# Designing a minibinder for PqqD

A methionine sits midway along a strand of the target, with a proline and a pair of tyrosines in loops nearby. The target is coenzyme PQQ synthesis protein D (PqqD) from an unclassified Chitinophaga, and the binder has 85 residues. All structures and binding effects here are computed, not measured.

Target: MFSFFRKKPKSDTSSLDALAIYVNKDKYFVRVAHFMEMNYYQSTITVTDPHGPRMITMDPWPETIFLNANGKLTVREYIEETARAYNGNVPALLDKCIIEELEKLVFELRIIELTDVPNAIRPEFEKPRPGAKK

Starting binder: DISSIIYTFDAHLKDGSVEKVPVEFVFYKGASPGKLKLAAKMFSAFMLYIKDKKFDSAEDAIKTFKEFMSNKEALEAKFKELDAQ

Predicted structure:
């Protein structure tokens, strides 16, 4: 049972080991909440929670995942594309960090849904809610 | 990682009753001073928006909150009113 063992950390960034064992890696993910662009107090978007009277302010990582949740990519495809942007210098925990944040967006906040097939964003969630002119 | 503030407002119903409605402002990675200030301002803007409104039900009041908070133009108009005070 034990590997004696291999030391994962030094090679893991190229293999995306957390992604490889992630049970939802082949699920598509799509946002299911309204959002607005707000440039107040260094916020870029706020999300209106469809499940209650909640307003959610984001941090950069979860915001990026939410904005890329278009139902056209699996979690695997998204992480692999993100990793490619590092040109071979992939951070050691990239896949794990993305998976952990995605799981919060799906299960804690419930503003992203996982699906077995591609699932187009509903029109009301595709673009930010319109503000005044711009 | 995730925290929130709950505000409660009085929903004045058309039948004359008042229902207390909680709403939540959620902060990813905790509540910085800027995020707290934004939440307070958004809630104050909503309170100004509903000042003279009567609701059919608590559910109607919740729907009104969601619609207002999804309307950047309405929010910003109320921000300007608040700033003018």
């Amino acid at each position: 049972m034990f590997s004696f063992f291999r030391k994962k950390p030094k090679s893991d960034t190229s293999s995306l080991d957390a992604l490889a064992i992630y049970v939802n890696k082949d699920k598509y993910f799509v946002r299911v909440a309204h959002f607005m662009e707000m440039n107040y107090y260094q916020s870029t978007i706020t999300v209106t929670d469809p499940h209650g009277p909640r307003m959610i302010t984001m941090d950069p990582w979860p915001e990026t995942i939410f904005l890329n949740a278009n139902g056209k990519l699996t979690v695997r495809e998204y992480i692999e594309e993100t990793a490619r942007a590092y040109n071979g210098n992939v951070p050691a925990l990239l896949d794990k960090c993305i998976i952990e944040e995605l799981e919060k967006l799906v299960f804690e906040l419930r503003i992203i849904e996982l699906t077995d097939v591609p699932n187009a964003i509903r029109p009301e969630f595709e673009k930010p809610r319109p503000g005044a002119k711009k | 990682d995730i925290s929130s503030i709950i505000y409660t407002f009085d929903a004045h119903l058309k039948d004359g009753s008042v229902e207390k409605v909680p709403v939540e402002f959620v902060f990813y990675k905790g509540a910085s001073p800027g995020k707290l200030k934004l939440a307070a301002k958004m809630f104050s803007a909503f309170m100004l928006y509903i000042k003279d409104k009567k609701f059919d039900s608590a559910e109607d009041a919740i729907k009104t909150f969601k619609e207002f908070m999804s309307n950047k133009e309405a929010l910003e108009a109320k921000f300007k009113e608040l700033d003018a005070q």

Each step makes substitutions in the parent sequence, the best binder so far, and is judged against it.

## The loop after strand 2

Binder Y28 rests against target M58, D59, P62 and L109. Does Y28T make the binder less effective?

No, it is predicted to be far more effective, and becomes the parent sequence. T28 gives up L109 but hydrogen bonds to D59 and pairs backbones with target T57. The smaller, polar side chain probably lets the loop settle against the target's strand.

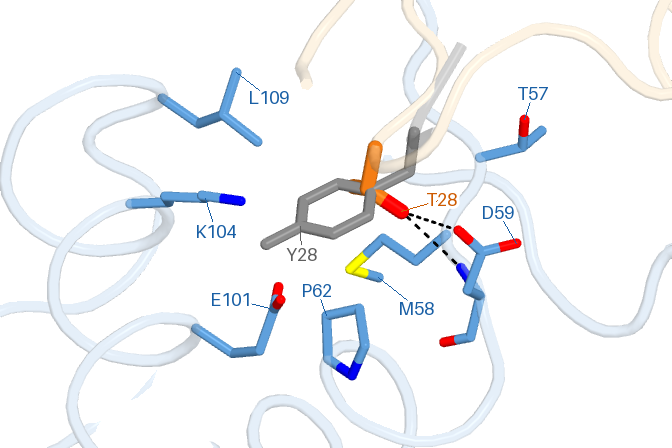
Y28T near target T57, M58, D59 and P62, with the old side chain gray, the new one orange and target residues blue. Here and below, any dashes link polar atoms that lie close in one sampled model; the text counts only contacts that most of the models share.

## Helix 2 and the lysines across the interface

Binder S70 hydrogen bonds to target T48 and touches R129. Which way does S70T shift affinity?

Downward, by prediction. T70 touches both residues but loses the hydrogen bond, perhaps because its extra methyl group misdirects the hydroxyl.

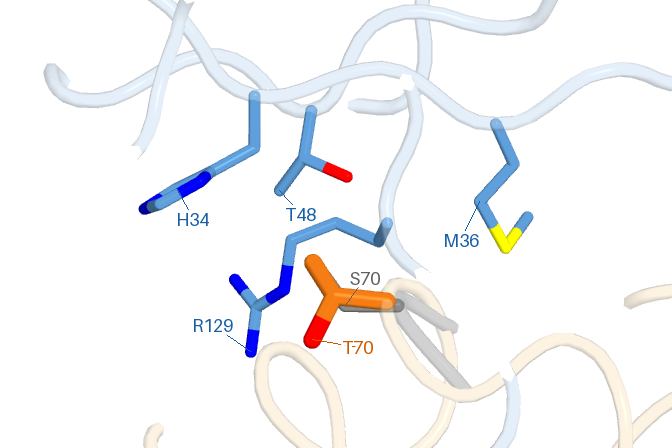
S70T beside target T48 and R129.

Binder K29 touches and hydrogen bonds to target D59, while binder K41 touches target Y41. Would K29Q/K41R make the binder better?

Probably not; it looks worse. Q29 keeps D59 and reaches target P62 and E101, but R41 finds no stable partner and binder K37 leaves Y41. Weaker packing there may matter, though neither substitution is isolated.

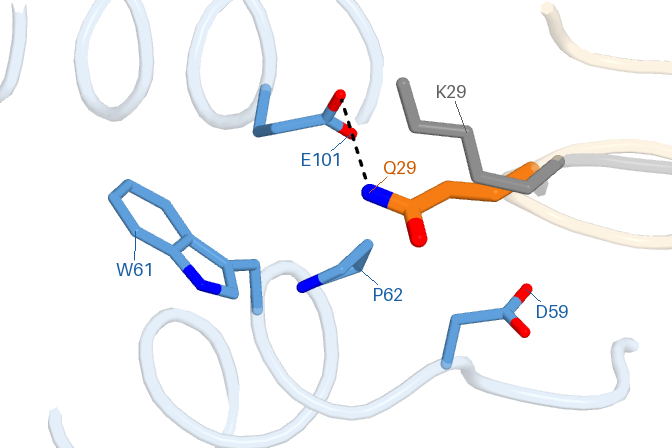
K29Q near target D59, P62 and E101.

Binder K66 lies against target G52. Does K66R raise binding?

It doesn't; predicted binding is flat. R66 touches target T48 and hydrogen bonds to the G52 backbone, while binder T28 loses its bond to the D59 side chain. Either long, positive residue seems to fit.

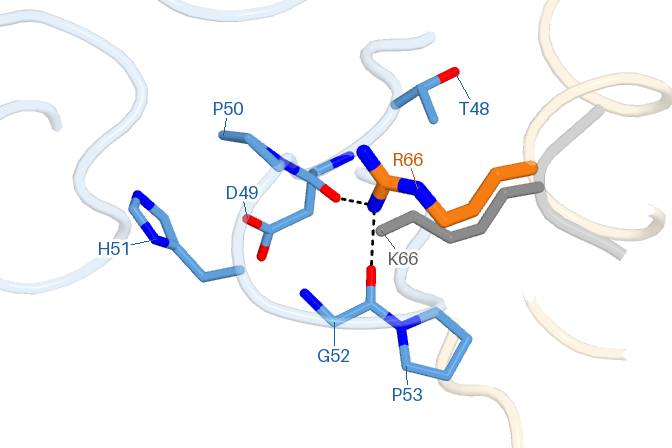
K66R beside target T48 and G52.

In the parent sequence, K29 still holds target D59, and S70 meets target T48 and R129. Does K29Q/S70T make the binder less effective?

Yes, in the model. Q29 again reaches target P62 and E101, and T70 again lacks the T48 hydrogen bond. S70T is harmful alone, so it could explain the drop.

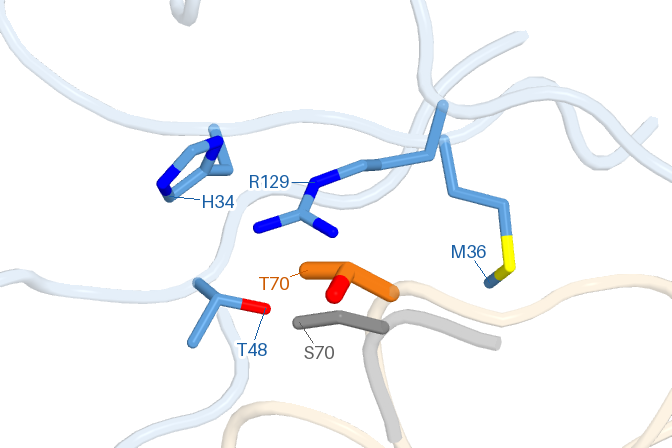
S70T, made with K29Q, beside target T48 and R129.

## Helix 3 and its surroundings

Binder M69 contacts target M55, and binder E76 touches and hydrogen bonds to target Y40. Which way does M69F/E76M shift affinity?

Neither way; predicted affinity is about unchanged. F69 stays on M55, and M76 moves to target M38. Binder S70 loses its bond to target T48, but the F69 backbone gains one, which may compensate.

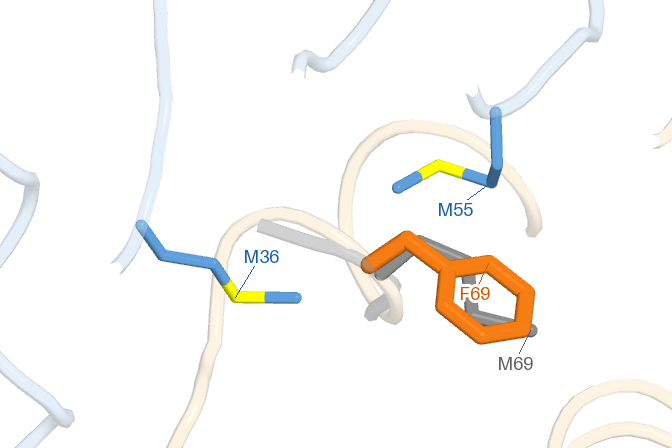
M69F near target M36 and M55.

Would E76W, replacing that same partner of target Y40, make the binder better?

Probably not; it looks unchanged. W76 leans on Y40 without the hydrogen bond, suggesting that this bond is dispensable.

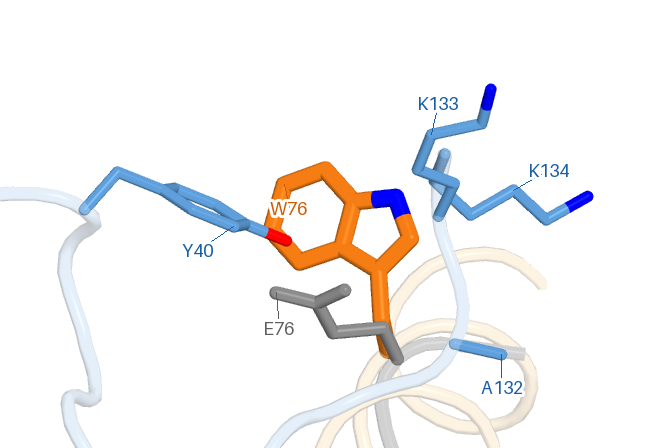
E76W near target Y40.

## Strand 2 and its loop

Binder K29 touches target D59 and bonds to it through the backbone. Does K29H raise binding?

It doesn't; computed binding holds level. H29 touches target D59, P62 and E101, trading the D59 hydrogen bond for one to E101. Binder T28 and E76 also lose bonds, so gains and losses may cancel.

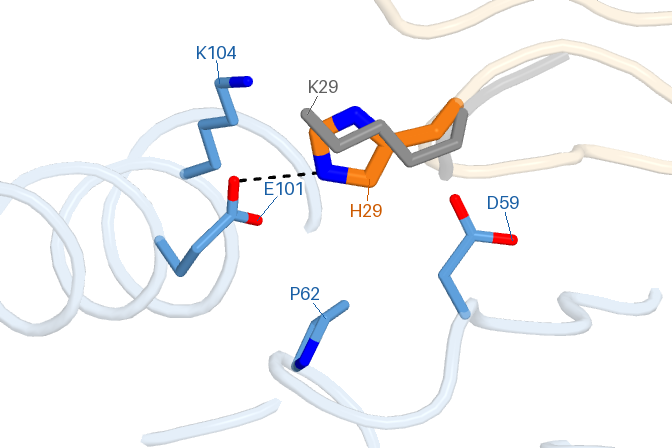
K29H among target D59, P62 and E101.

Binder F27 only grazes target T57, while binder F65 covers target P53 and M55. Does F27T/F65E make the binder less effective?

Yes, far less effective by prediction. T27 bonds to the T57 backbone, but E65 abandons M55 and scarcely reaches P53, which binder V23 also loses. Placing a charge on this hydrophobic patch is a plausible cause, though losing F27 may contribute.

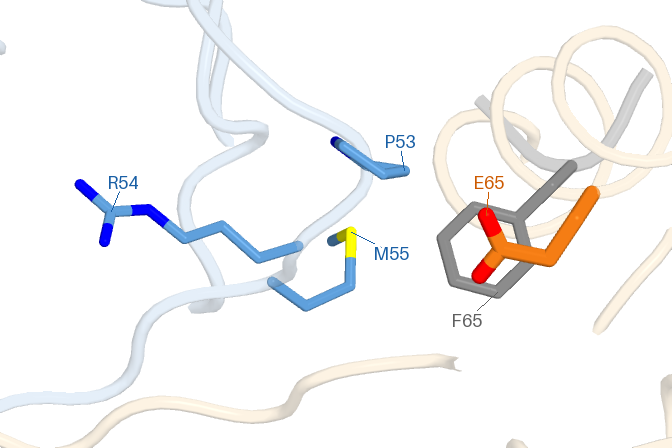
F65E beside target P53 and M55.

## Where helix 2 meets helix 3

Binder S70 meets target T48 and R129, and binder E73 touches target A132. Which way does S70P/E73D shift affinity?

Downward; affinity likely drops. P70 keeps only R129, and the shorter D73 just brushes target G131. Proline has no hydroxyl for T48 and can distort a helix, but the two effects cannot be separated.

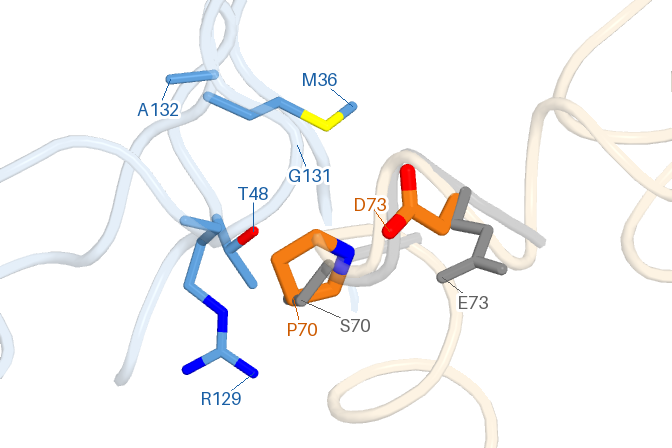
S70P/E73D near target T48, R129, G131 and A132.

Binder L75 sits against target M36. Would L75Y make the binder better?

Probably not; it looks far worse. Y75 touches both M36 and M38, yet binder K72 loses target E37 and M38, and binder E76 loses its bond to Y40. The bulky ring may push helix 3 out of position.

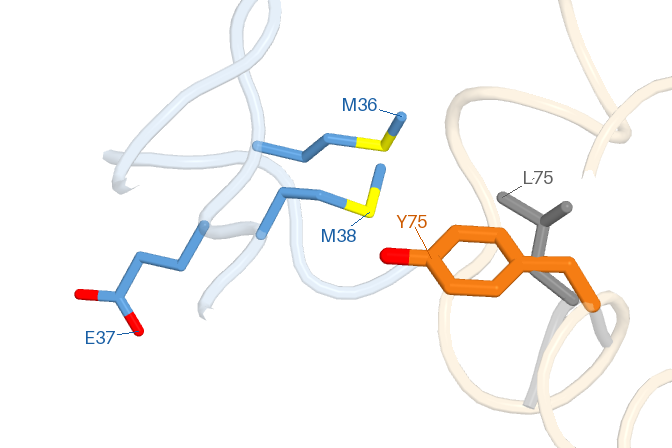
L75Y beside target M36, E37 and M38.

## The paired strands

Binder V26 touches target R54 and I56 and pairs backbones with M55 and T57; binder E76 bonds to target Y40. Does V26A/E76W raise binding?

It does, by prediction, and this becomes the parent sequence. A26 releases I56 but keeps R54 and the pairing. W76 hardly meets Y40, which binder K41 now touches and hydrogen bonds to. Since E76W alone is neutral, the smaller A26 may help by easing the strands' fit, possibly only in combination.

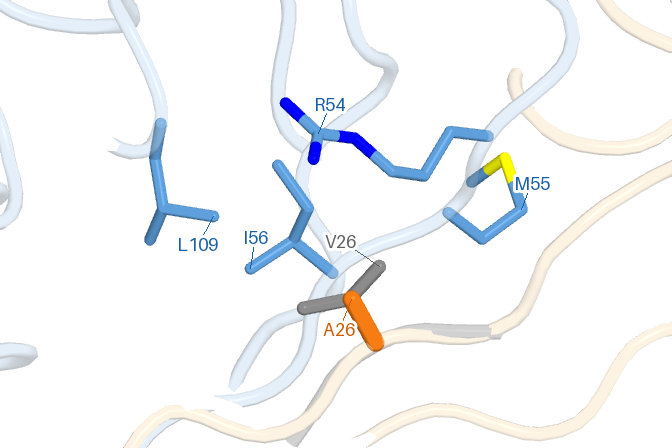
V26A beside target R54, M55 and I56.

Binder A26 now touches target R54 within the strand pairing, and S70 still meets target T48 and R129. Does A26V/S70T make the binder less effective?

Yes, the model finds it less effective. V26 regains target I56, but T70 loses R129 and the T48 hydrogen bond, and binder K66 loses its bonds to target D49 and G52. Because S70T already hurts, this does not establish that valine is worse.

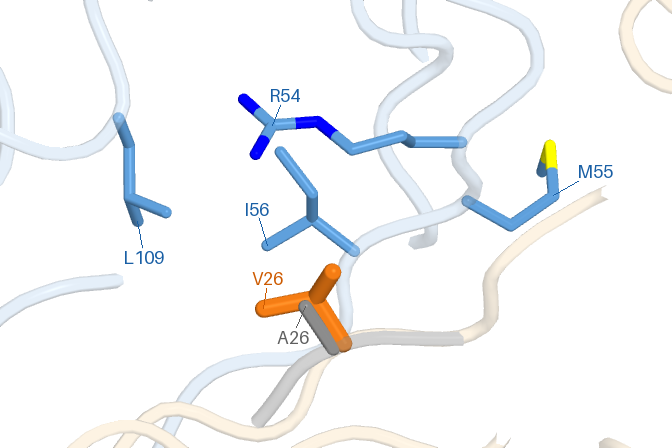
A26V beside target R54, M55 and I56.

## The helical face

Binder N71 touches target A132 and bonds to its backbone; binder K72 touches target M36 and bonds to the E37 backbone. Which way does N71L/K72F shift affinity?

Sharply downward in the prediction. The variant cannot be placed reliably on the target, so its contacts are unknown. Neither new side chain can hydrogen bond, which may remove anchoring at this turn.

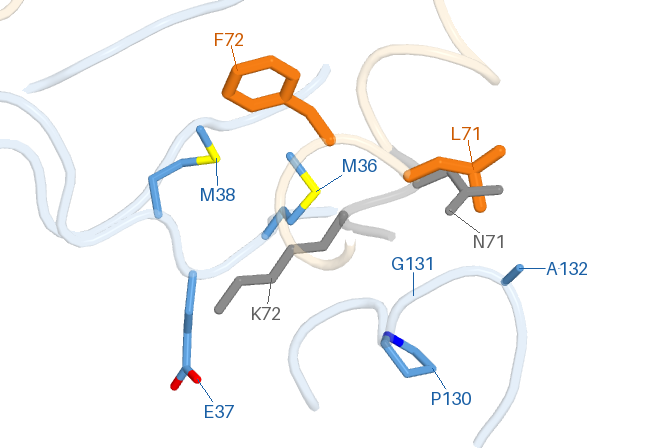
N71L/K72F, laid onto the parent's pose, near target M36, E37 and A132.

Binder K66 now touches target T48, G52 and P53 and bonds to the D49 and G52 backbones. Would K66R make this binder better?

Probably not; it again looks unchanged. R66 bonds to the target's D49 and P50 backbones and touches P50 and P53. This loop apparently accepts either donor.

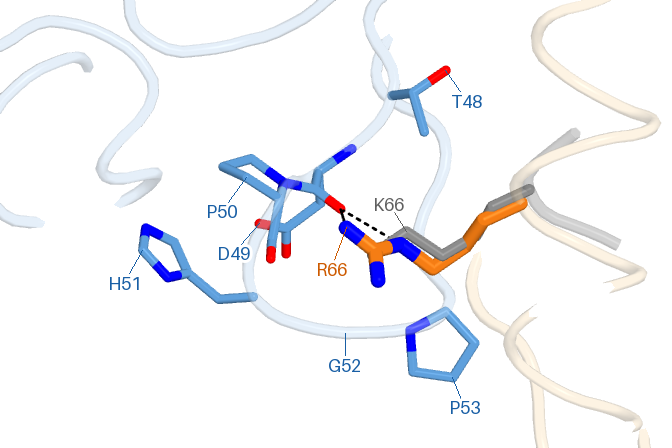
K66R along the target loop from D49 to P53.

Binder L38 touches target Y40 and Y41, and binder F79 touches target M38 and Y40. Does L38H/F79G raise binding?

It doesn't; predicted binding falls steeply. H38 keeps only Y40, G79 makes no lasting contact, and binder K37 leaves Y41. Lost hydrophobic packing is a likely cause, and glycine may also loosen helix 3; neither substitution is tested alone.

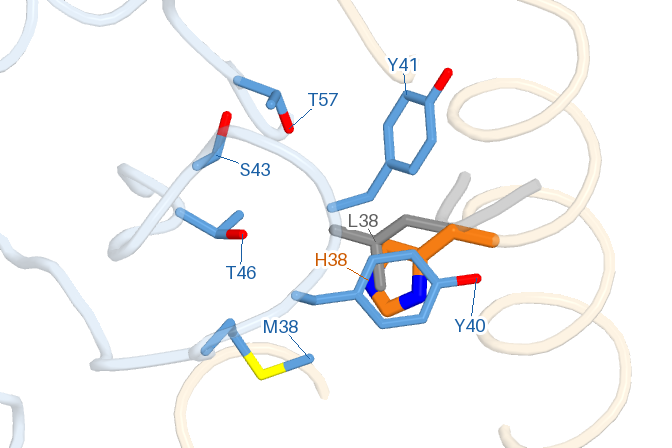
L38H near target Y40 and Y41.

## What the target wants

The best design carries V26A/Y28T/E76W and is predicted to bind far better than the start.

Final binder: DISSIIYTFDAHLKDGSVEKVPVEFAFTKGASPGKLKLAAKMFSAFMLYIKDKKFDSAEDAIKTFKEFMSNKEALWAKFKELDAQ

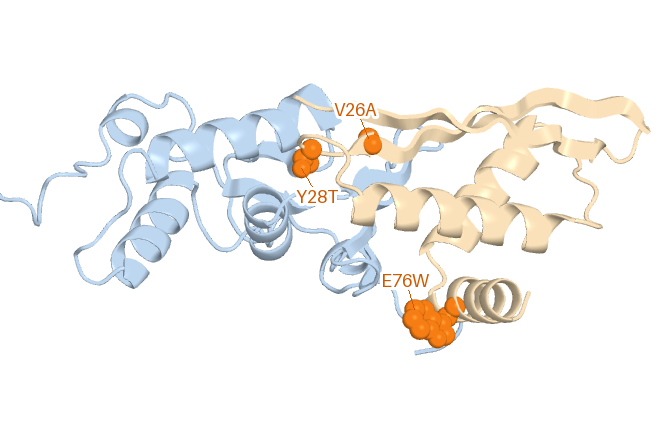
The final complex, with the target pale blue, the binder pale orange and the changed side chains as orange spheres.

The predictions favor a binder strand paired with target P53, M55 and T57, with a small, polar threonine at binder position 28 and, less certainly, alanine at 26. They favor hydrophobic cover on either side: binder F65 on target P53 and M55, and binder L38, L75 and F79 around target M38, Y40 and Y41.

Polar contacts complete the modelled interface, with binder S70 bonding to target T48, lysine or arginine at 66 reaching the D49 loop, and binder N71 and K72 holding target backbone. Binder positions 29, 69 and 76 tolerate some variation.

The predictions argue against threonine at 70 and tyrosine at 75. On the evidence of paired substitutions, they also discourage a charge at 65, proline at 70, hydrophobic residues at 71 and 72, and stripping the packing from 38 and 79.